# An antibody Fv against a gluconate 2-dehydrogenase subunit 3 family protein

Target sequence, from Pseudomonadota: MSNEPLTALECSVLDRLADTLIPPARDAICASQAGVSGPLLVQAETYAPDLPGRLRAVVSEATGIEPAAALTALKLRDSAAYDAFCETIAAIYFLSPQVRATIGFAGREPKPARVEVSDLEDLLMPVLEAGFAPRAV

Starting Fv, with VH and VL each numbered sequentially: VH: QVQLQQPGAELVQPGTSVRLSCKASGYTSSIYFIHWVKQRPGQGLEWIGEIFFFFGVANYNEKFKTKATLTVDKSSSTAYMQLSSLTSEDSAVYYCTRWDNGITGFYYWGQGTLVTVSA VL: DIQMTQSPASLSASVGETVTITCRASGNIDKYLAWYQQKQGKSPQLLVYNADKLADGVPSRFSGSESGTQYSLKINSLQPEDFGSYYCQHLYLDYTTFGSGTKLELK

Here is the predicted structure of the unmutated complex.
């Protein structure tokens, strides 16, 4: 609700959710290692001051729940909110020039010309599959 | 499918400004950069800058920092470049372009806008 | 800043010939290099990315390679549609630089 920065507990939950979407892989760091709840979040807040409130809305619903289960439940309950959360995490992650260089040069192949909201999951899946993690969907 | 739409031509006077548009379609996500490239007649390609569509934050080639201003309008899926204090040196084709995810190059290109600065 | 020195500036060749265009980087750019073709009056088109990977739909007669800071685009058995301008590009982190271009003309 407010613009207040996320608490340490809220950042911990956010990291677990974000790392479910973007886990560690051979040539790509996970979301938490990139600083999605840390330096990149601080940077993102300068561009979008309402960002903490939007993230908190998802984090509060996921507190105490296994991250993949929480994300699956969000997608089923409110697919628009799920898509917005994935897009937001991806946007924060791609603020890092290091991440962009790593993802672009880690052997990703050209993508189809068609782009949809579900394509955010496809953008994230090669990182997941490089680490042999289950697909988030 | 992803497309970048640009107007074909602009005829403008020296000392004025012009705002060029680049409308993205076929994509519902804002997680991409729009890049701008200048090409004078018979000459090569020059990178002007980039803008991250989701946050609207831009980076510029130092050569163009005082010439170009990049903005976005997320609601219309449109990127803009304003060129200020136009001179004959600004007469060129201006392309918008973007990388595809996982490609280290500009995969999608607009058709370009020919700007003619006429005295 | 990385400078890209592209050569030759122009090249005349006949259909069926094999040509090579080069780009030298002023520093280490690893594999962060792309090649583009631009036909007269049209937008550039991506041919090669990551130094040696062909973009979708690009004929196998095109190939990219690297040796140290020198990068090459080779076109085997030129076809009529291959004449036009070619550019290399370095894209790394938050900046990019194009080579000066090579105009490939029919003899």
């Amino acid at each position: 609700m407010s613009n207040e920065p996320l608490t340490a507990l809220e950042c911990s939950v956010l990291d677990r959710l974000a790392d479910t979407l973007i886990p560690p892989a051979r040539d790509a760091i996970c979301a938490s290692q990139a600083g999605v709840s840390g330096p990149l979040l601080v940077q993102a807040e300068t561009y979008a001051p309402d960002l903490p409130g939007r993230l908190r809305a998802v984090v509060s619903e996921a507190t105490g729940i296994e991250p993949a289960a929480a994300l699956t439940a969000l997608k089923l309950r409110d697919s628009a909110a799920y898509d917005a959360f994935c897009e937001t995490i991806a946007a924060i992650y791609f603020l890092s020039p290091q991440v962009r260089a790593t993802i672009g040069f880690a052997g990703r192949e050209p993508k189809p010309a068609r782009v949809e909201v579900s394509d955010l999951e496809d953008l994230l899946m090669p990182v997941l599959e490089a680490g042999f993690a289950p697909r988030a969907v | 499918q992803v497309q970048l739409q640009q107007p074909g031509a602009e005829l403008v006077q020296p000392g004025t400004s012009v705002r060029l548009s680049c409308k993205a379609s076929g994509y519902t996500s804002s997680i991409y950069f729009i890049h701008w490239v200048k090409q004078r007649p018979g000459q090569g390609l020059e990178w002007i800058g980039e803008i991250f569509f989701f946050f609207g934050v831009a980076n510029y080639n130092e050569k163009f920092k005082t010439k170009a201003t990049l903005t976005v309008d997320k609601s219309s899926s449109t990127a803009y470049m304003q060129l200020s204090s136009l001179t004959s040196e600004d007469s060129a084709v201006y392309y918008c372009t973007r990388w595809d995810n996982g490609i280290t190059g500009f995969y999608y290109w607009g058709q370009g806008t020919l700007v003619t600065v006429s005295a | 800043d990385i400078q890209m020195t592209q050569s030759p500036a122009s090249l005349s060749a006949s259909v069926g010939e094999t040509v090579t265009i080069t780009c030298r980087a002023s520093g280490n750019i690893d594999k962060y290099l792309a090649w583009y073709q631009q036909k007269q009056g049209k937008s550039p088109q991506l041919l090669v990315y990551n130094a040696d990977k062909l973009a979708d739909g690009v004929p196998s007669r095109f190939s990219g390679s690297e040796s140290g800071t020198q990068y090459s685009l080779k076109i085997n058995s030129l076809q009529p549609e291959d004449f036009g301008s070619y550019y290399c590009q370095h894209l790394y982190l938050d900046y990019t630089t194009f080579g000066s271009g090579t105009k490939l003309e029919l003899k």

All structures and binding effects described here were computed, and none was measured.

## The CDR3 loops and VL CDR1

The first variant, VL Asp94Thr, left predicted affinity essentially unchanged, and the starting design remained the parent sequence. The CDR3 aspartate had only grazed target Arg100, whereas threonine rested against target Pro97. The Fv shifted and VH Glu50 formed a salt bridge with target Arg100, without net benefit.

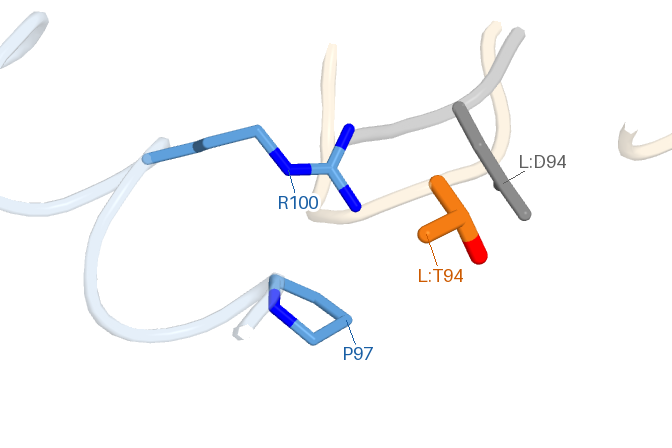
VL Asp94Thr near target Pro97 and Arg100, with the old side chain in gray, the new one in orange and target residues in blue. Throughout, dashed lines are the polar contacts of just the one model drawn; only those that persist from model to model count as bonds in the text.

With VH Asn101Leu and Gly102Leu in CDR3, predicted affinity rose, and this variant became the parent sequence. Asn101 had lain against target Leu123, and Gly102 had brushed target Gly104. Now Leu101 reached target Phe94 and Arg100, while Leu102 took over Leu123. The leucines probably buried more nonpolar surface, although their contributions could not be separated. VH Tyr108 also gained a hydrogen bond to the backbone of target Lys111, while VL Asp56 came near the like-charged target Glu109.

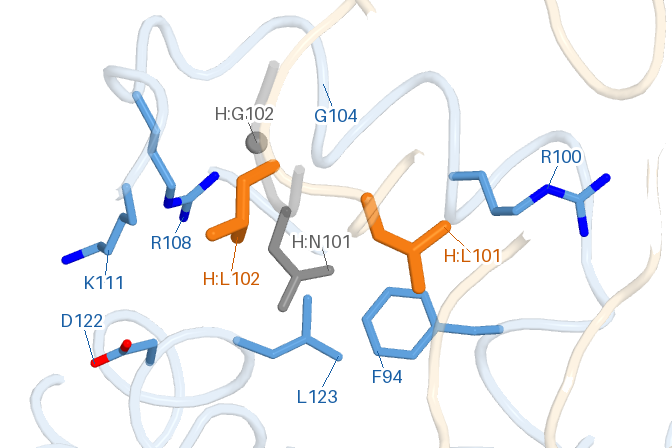
VH Asn101Leu and Gly102Leu with target Phe94, Arg100, Gly104 and Leu123.

VL Tyr32Gln, in CDR1, had a neutral predicted effect and was not kept. Glutamine lay against target Phe105 as tyrosine had, suggesting that this contact did not require an aromatic partner.

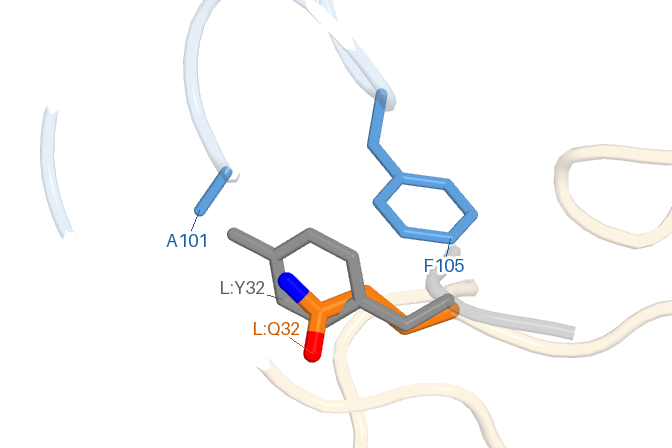
VL Tyr32Gln beside target Ala101 and Phe105.

## The target helix around Ala91

The variant combining VH Ser30Asn and Phe52Leu was predicted to bind far worse and was discarded. Asn30 preserved the backbone hydrogen bond from CDR1 to target Glu87. In CDR2, however, Phe52 had covered target Ala91, Phe94 and Leu95, whereas leucine only skimmed Ala91 and Leu95. Losing the broad ring over this hydrophobic patch was the likelier cause, and new contacts elsewhere, including the salt bridge from VH Glu50 to target Arg100, did not compensate.

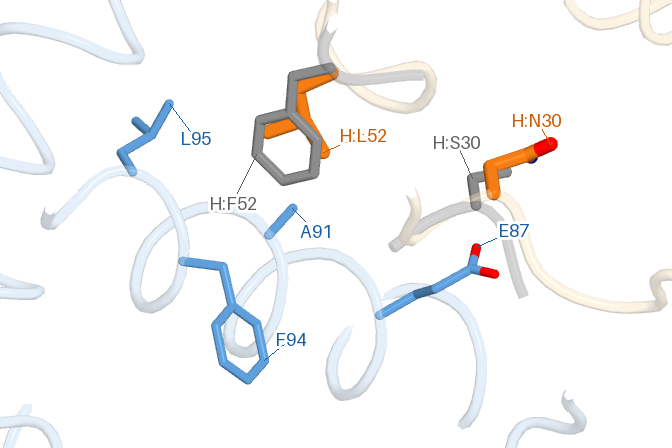
VH Ser30Asn and Phe52Leu against target Glu87, Ala91, Phe94 and Leu95.

Predicted affinity fell sharply with VH Ile31His, Phe52Leu and Val57Trp, so the parent sequence stood. Ile31 had contacted target Glu87, Ala91, Phe94 and Leu120, Phe52 its hydrophobic patch, and Val57 target Tyr47. The variant could not be placed reliably on the target, leaving its contacts unknown. The recurrence of Phe52Leu made it suspect, but the more polar histidine or the bulky tryptophan could also have contributed.

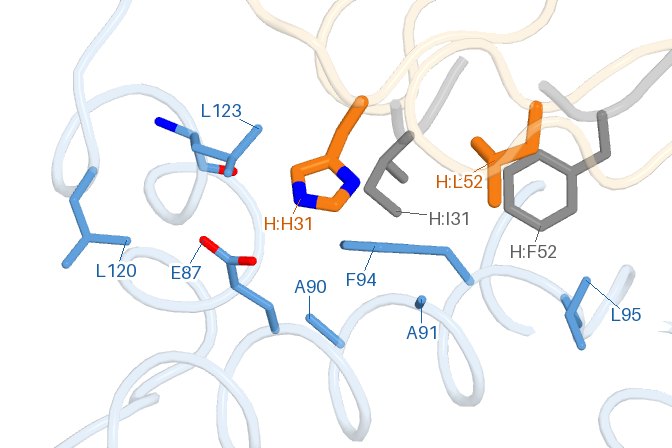
VH Ile31His and Phe52Leu with target Glu87, Ala91, Phe94, Leu95 and Leu120.

For VH Ile31Val and Asp100Asn together with VL Tyr32Ser, the predicted effect was positive, and all three entered the parent sequence. Val31 retained target Glu87 and Ala91 but exchanged Phe94 and Leu120 for Ala90 and Leu123. Asn100, like the aspartate, scarcely reached target Leu123. Ser32 largely withdrew from target Phe105, which VL Asp30 now contacted. VH Ser30 gained a further hydrogen bond to target Glu87, while VH Tyr108 lost its bond to target Lys111. Valine may have fitted the helix more closely, and removing a charge near the target's acidic residues may have helped, but no replacement was isolated.

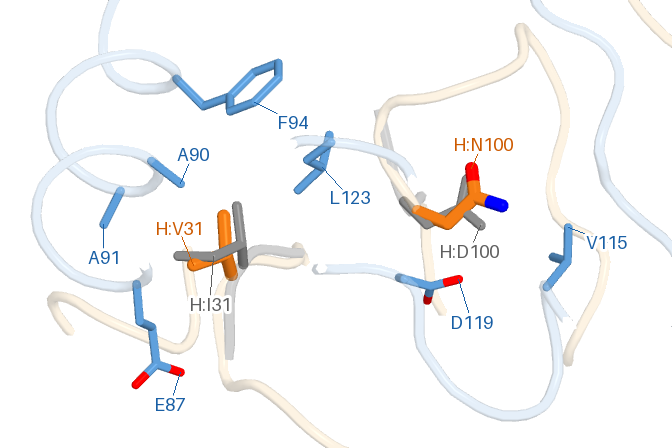
VH Ile31Val and Asp100Asn near target Glu87, Ala90, Ala91 and Leu123.

## VL CDR3 and the VH CDR1 surface

VL Tyr92Phe was predicted to bind about as well as the parent sequence and was set aside. Neither ring held a persistent contact with the target in this comparison, consistent with a dispensable hydroxyl.

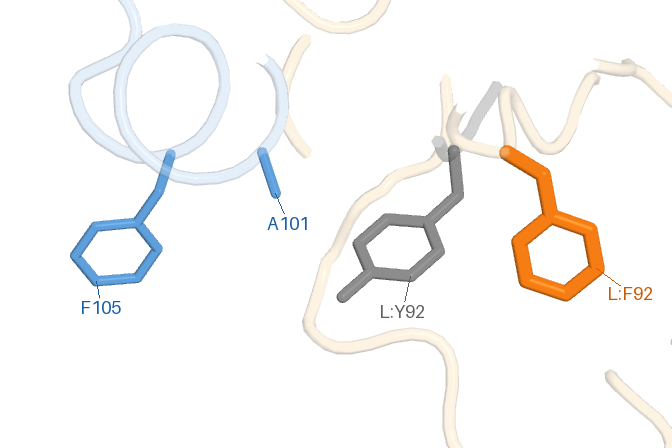
VL Tyr92Phe near target Ala101 and Phe105.

Replacing VH Gly26 with alanine and Val31 with phenylalanine (Gly26Ala, Val31Phe) decreased predicted affinity greatly, and the variant was dropped. No dependable arrangement of the complex emerged. Gly26 had made no lasting target contact, whereas Val31 had sat against target Glu87, Ala90, Ala91 and Leu123. A phenyl ring plausibly crowded that space, although a change in loop shape from Ala26 could not be excluded.

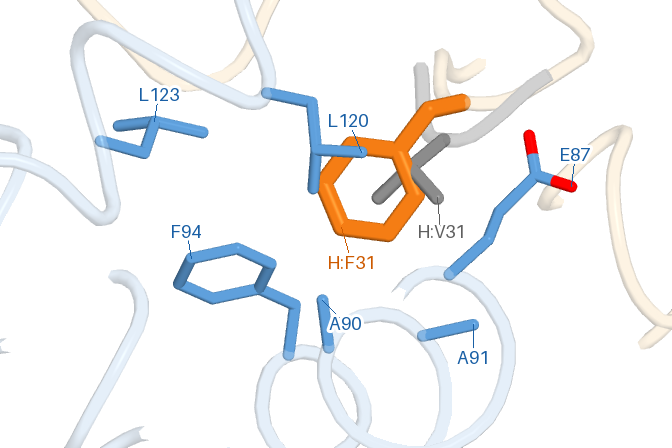
VH Val31Phe with target Glu87, Ala90, Ala91 and Leu123.

Predicted affinity held steady with VH Thr28Ile, which was not retained. Threonine had lightly touched target Val117, Ser118 and Asp119, and isoleucine was similarly marginal against target Glu87. The added hydrophobic surface apparently found little to bury.

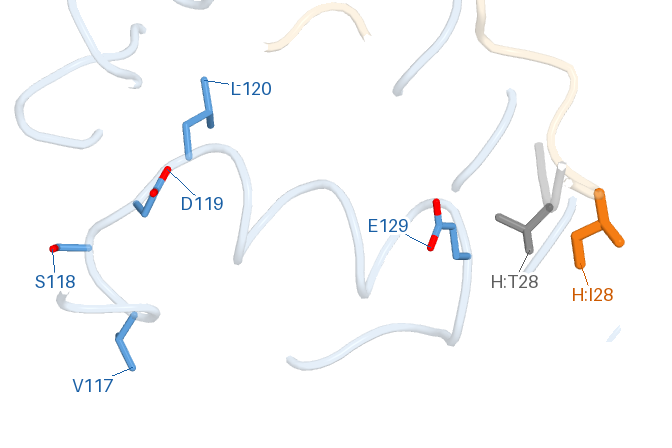
VH Thr28Ile near target Val117, Ser118 and Asp119.

The predicted effect of VH Phe33Leu with Leu101Val was negative, leaving the parent sequence in place. Leu33 still met target Arg100, but Val101 kept only target Phe94, losing Arg100 and Leu123. The Fv moved, and VH Val31 and Leu102 also parted from target Leu123. Valine was probably too short to span this surface, though leucine may also have been a poorer partner than an aromatic ring for the arginine.

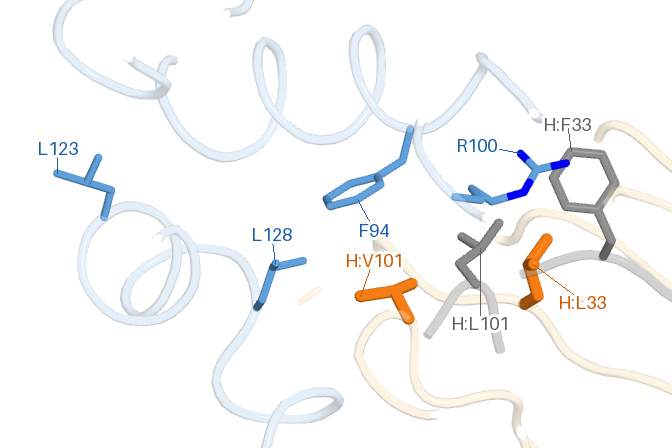
VH Phe33Leu and Leu101Val with target Phe94, Arg100 and Leu123.

## The rim of the interface

VL Tyr49Val and Asp56Glu together made little difference to predicted affinity, and neither was adopted. The framework tyrosine had rested on target Pro110, and the CDR2 aspartate had grazed target Pro112. Neither new side chain engaged the target consistently. The Fv repositioned, with VH Val31 gaining target Phe94 while both it and VH Leu101 lost target Leu123, so these individual contacts seemed dispensable or exchangeable.

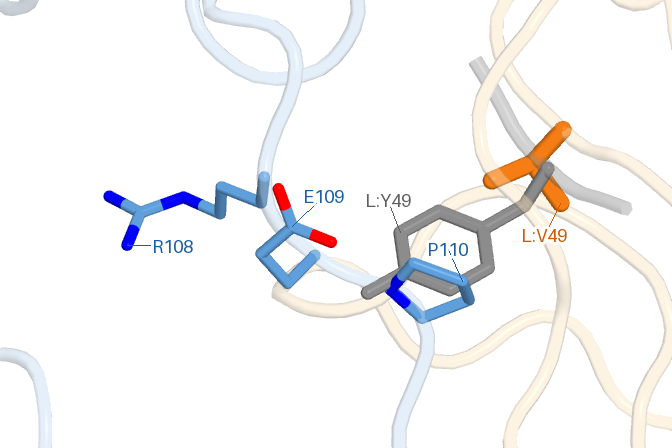
VL Tyr49Val beside target Arg108, Glu109 and Pro110.

The predicted effect of VH Val57Ala was negligible, and valine stayed. Alanine still contacted target Tyr47, suggesting that a methyl group sufficed at this edge of CDR2.

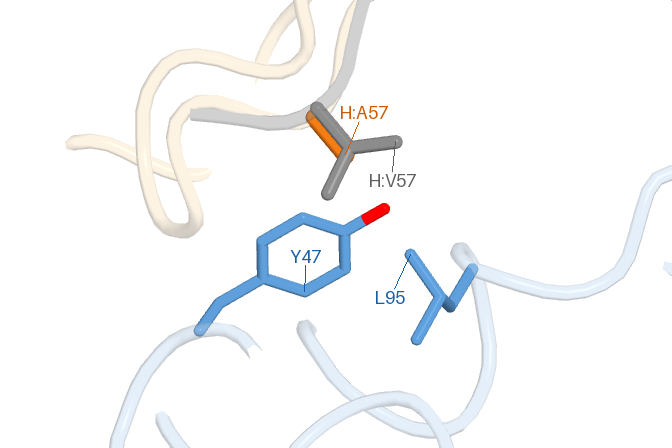
VH Val57Ala near target Tyr47 and Leu95, with the old binder superimposed on the new pose.

VH Gly26Tyr likewise left predicted affinity level and was not carried forward. Neither residue made steady contact with the target, although VH Val31 lost target Leu123. Tolerance of so large a side chain at position 26 pointed to Val31Phe as the likelier problem in the earlier pair.

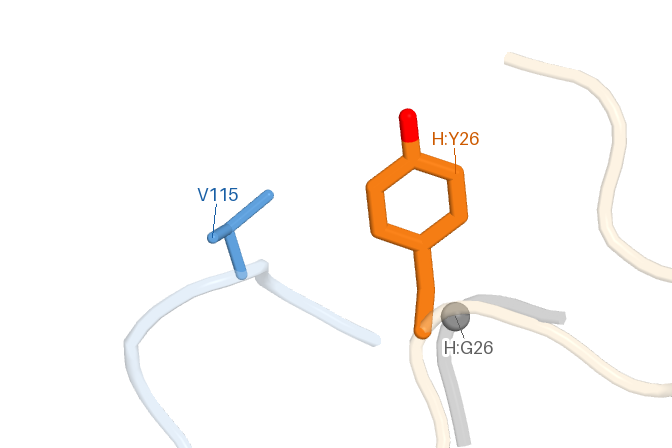
VH Gly26Tyr near target Val115.

## Around target Arg100 and Glu87

Predicted affinity increased with VL Leu93Gly alone, and this variant became the parent sequence. Leucine had leaned on target Pro97, whereas glycine made a hydrogen bond from its backbone to target Arg100. VH Trp99 and Leu101 also gained contact with target Ile103, and VH Ser29 formed a hydrogen bond with target Glu87. Removing the side chain probably let VL CDR3 approach more closely or adopt a backbone conformation better suited to the arginine.

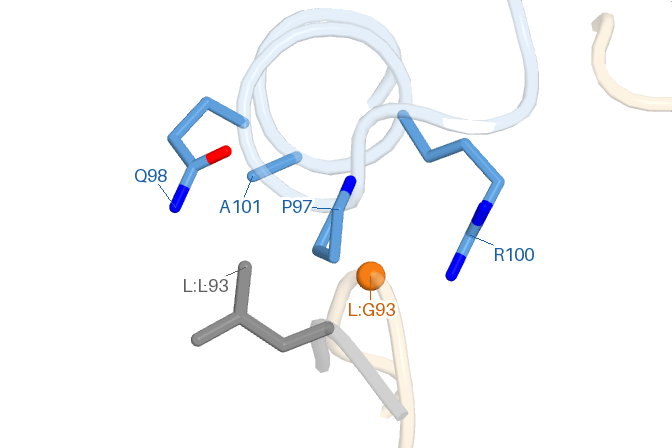
VL Leu93Gly with target Pro97, Arg100 and Ala101.

A variant carrying VH Phe33Ser and Ile103Glu was predicted to bind much worse and was rejected. Phe33 had lain against target Arg100, which serine hardly reached, and VH Ile103 against target Pro110, which glutamate abandoned. The Fv shifted, separating VH Trp99 and Leu101 from target Ile103 and VH Tyr107 from target Ala113. Both replacements substituted polar groups for nonpolar surface, and either could have been responsible. Once again, a salt bridge between VH Glu50 and target Arg100 appeared without a predicted gain.

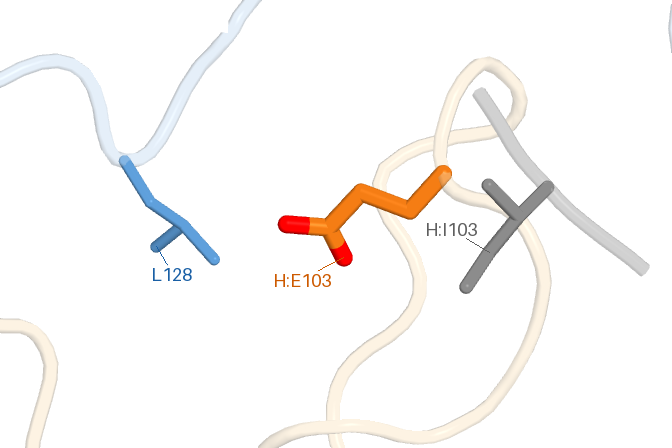
VH Ile103Glu and target Leu128, with the old binder superimposed on the new pose.

With VH Thr28Trp, VH Val31Ala and VL Gly93Phe, predicted affinity fell steeply, and the parent sequence was retained. Thr28 had only brushed target Asp119, whereas tryptophan spread over target Cys86, Glu87 and Val127 to Glu129, hydrogen bonding to the backbone of Leu128 and Glu129. Ala31 kept target Ala90 and Ala91 but lost Glu87 and Leu123. Phe93 lay against target Arg100 and Ala101 without glycine's hydrogen bond. As the Fv moved, VH Ser29 lost its bond to target Glu87, and VH Leu101 left target Arg100 and Ile103. The new peripheral contacts apparently could not offset these central losses, though no single replacement could be blamed.

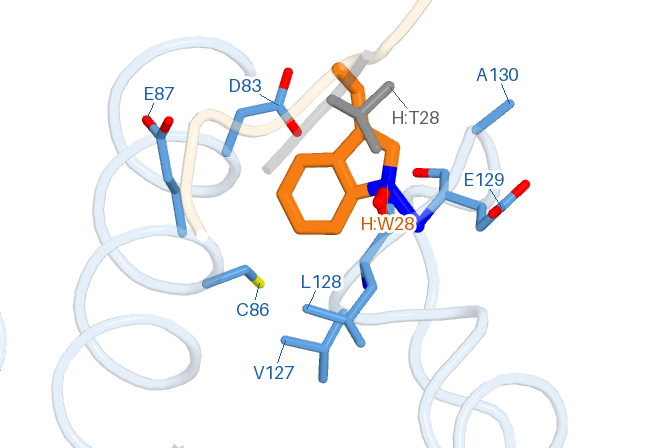
VH Thr28Trp with target Cys86, Glu87, Val127, Leu128 and Glu129, with the old binder superimposed on the new pose.

## The resulting interface

The best design carried VH Ile31Val, Asp100Asn, Asn101Leu and Gly102Leu, with VL Tyr32Ser and Leu93Gly. It was predicted to bind far better than the starting Fv, and its interface was modelled with confidence.

Final sequence: VH: QVQLQQPGAELVQPGTSVRLSCKASGYTSSVYFIHWVKQRPGQGLEWIGEIFFFFGVANYNEKFKTKATLTVDKSSSTAYMQLSSLTSEDSAVYYCTRWNLLITGFYYWGQGTLVTVSA VL: DIQMTQSPASLSASVGETVTITCRASGNIDKSLAWYQQKQGKSPQLLVYNADKLADGVPSRFSGSESGTQYSLKINSLQPEDFGSYYCQHLYGDYTTFGSGTKLELK

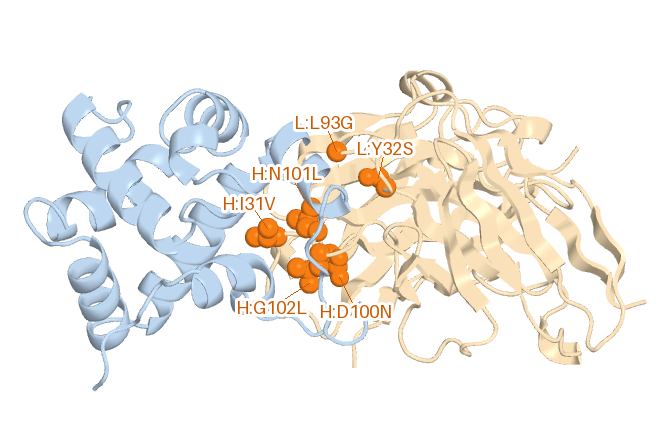
The final complex, with the target in pale blue, the binder in pale orange and side chains that differ from the start as orange spheres.

The predictions favored broad hydrophobic coverage of the target helix bearing Ala91, Phe94 and Leu95. VH Phe52 supplied this alongside Phe54 and Phe55, which were never varied. They also favored a compact branched residue such as valine at VH 31, with VH Ser29 and Ser30 hydrogen bonding to target Glu87. In VH CDR3, the favored pair was Leu101, reaching target Phe94, Arg100 and Ile103, and Leu102, covering target Asp122 and Leu123. Target Arg100 was best accommodated by VH Phe33, VH Trp99 and the backbone of a glycine at VL 93. At the rim, VL Lys53 and Asp56 formed modelled salt bridges with target Glu109 and Arg114, respectively, though their value was not established.

Although the evidence came from combined replacements, the predictions argued against shrinking VH Phe33, Phe52 or Leu101, placing a ring or alanine at VH 31, introducing a charge at VH 103, or restoring bulk at VL 93. Modest changes at VH 28 and 57 and VL 92 and 94 offered little. Overall, the predictions favored a close fit over the target's central hydrophobic surface and Arg100 above additional contacts at the periphery.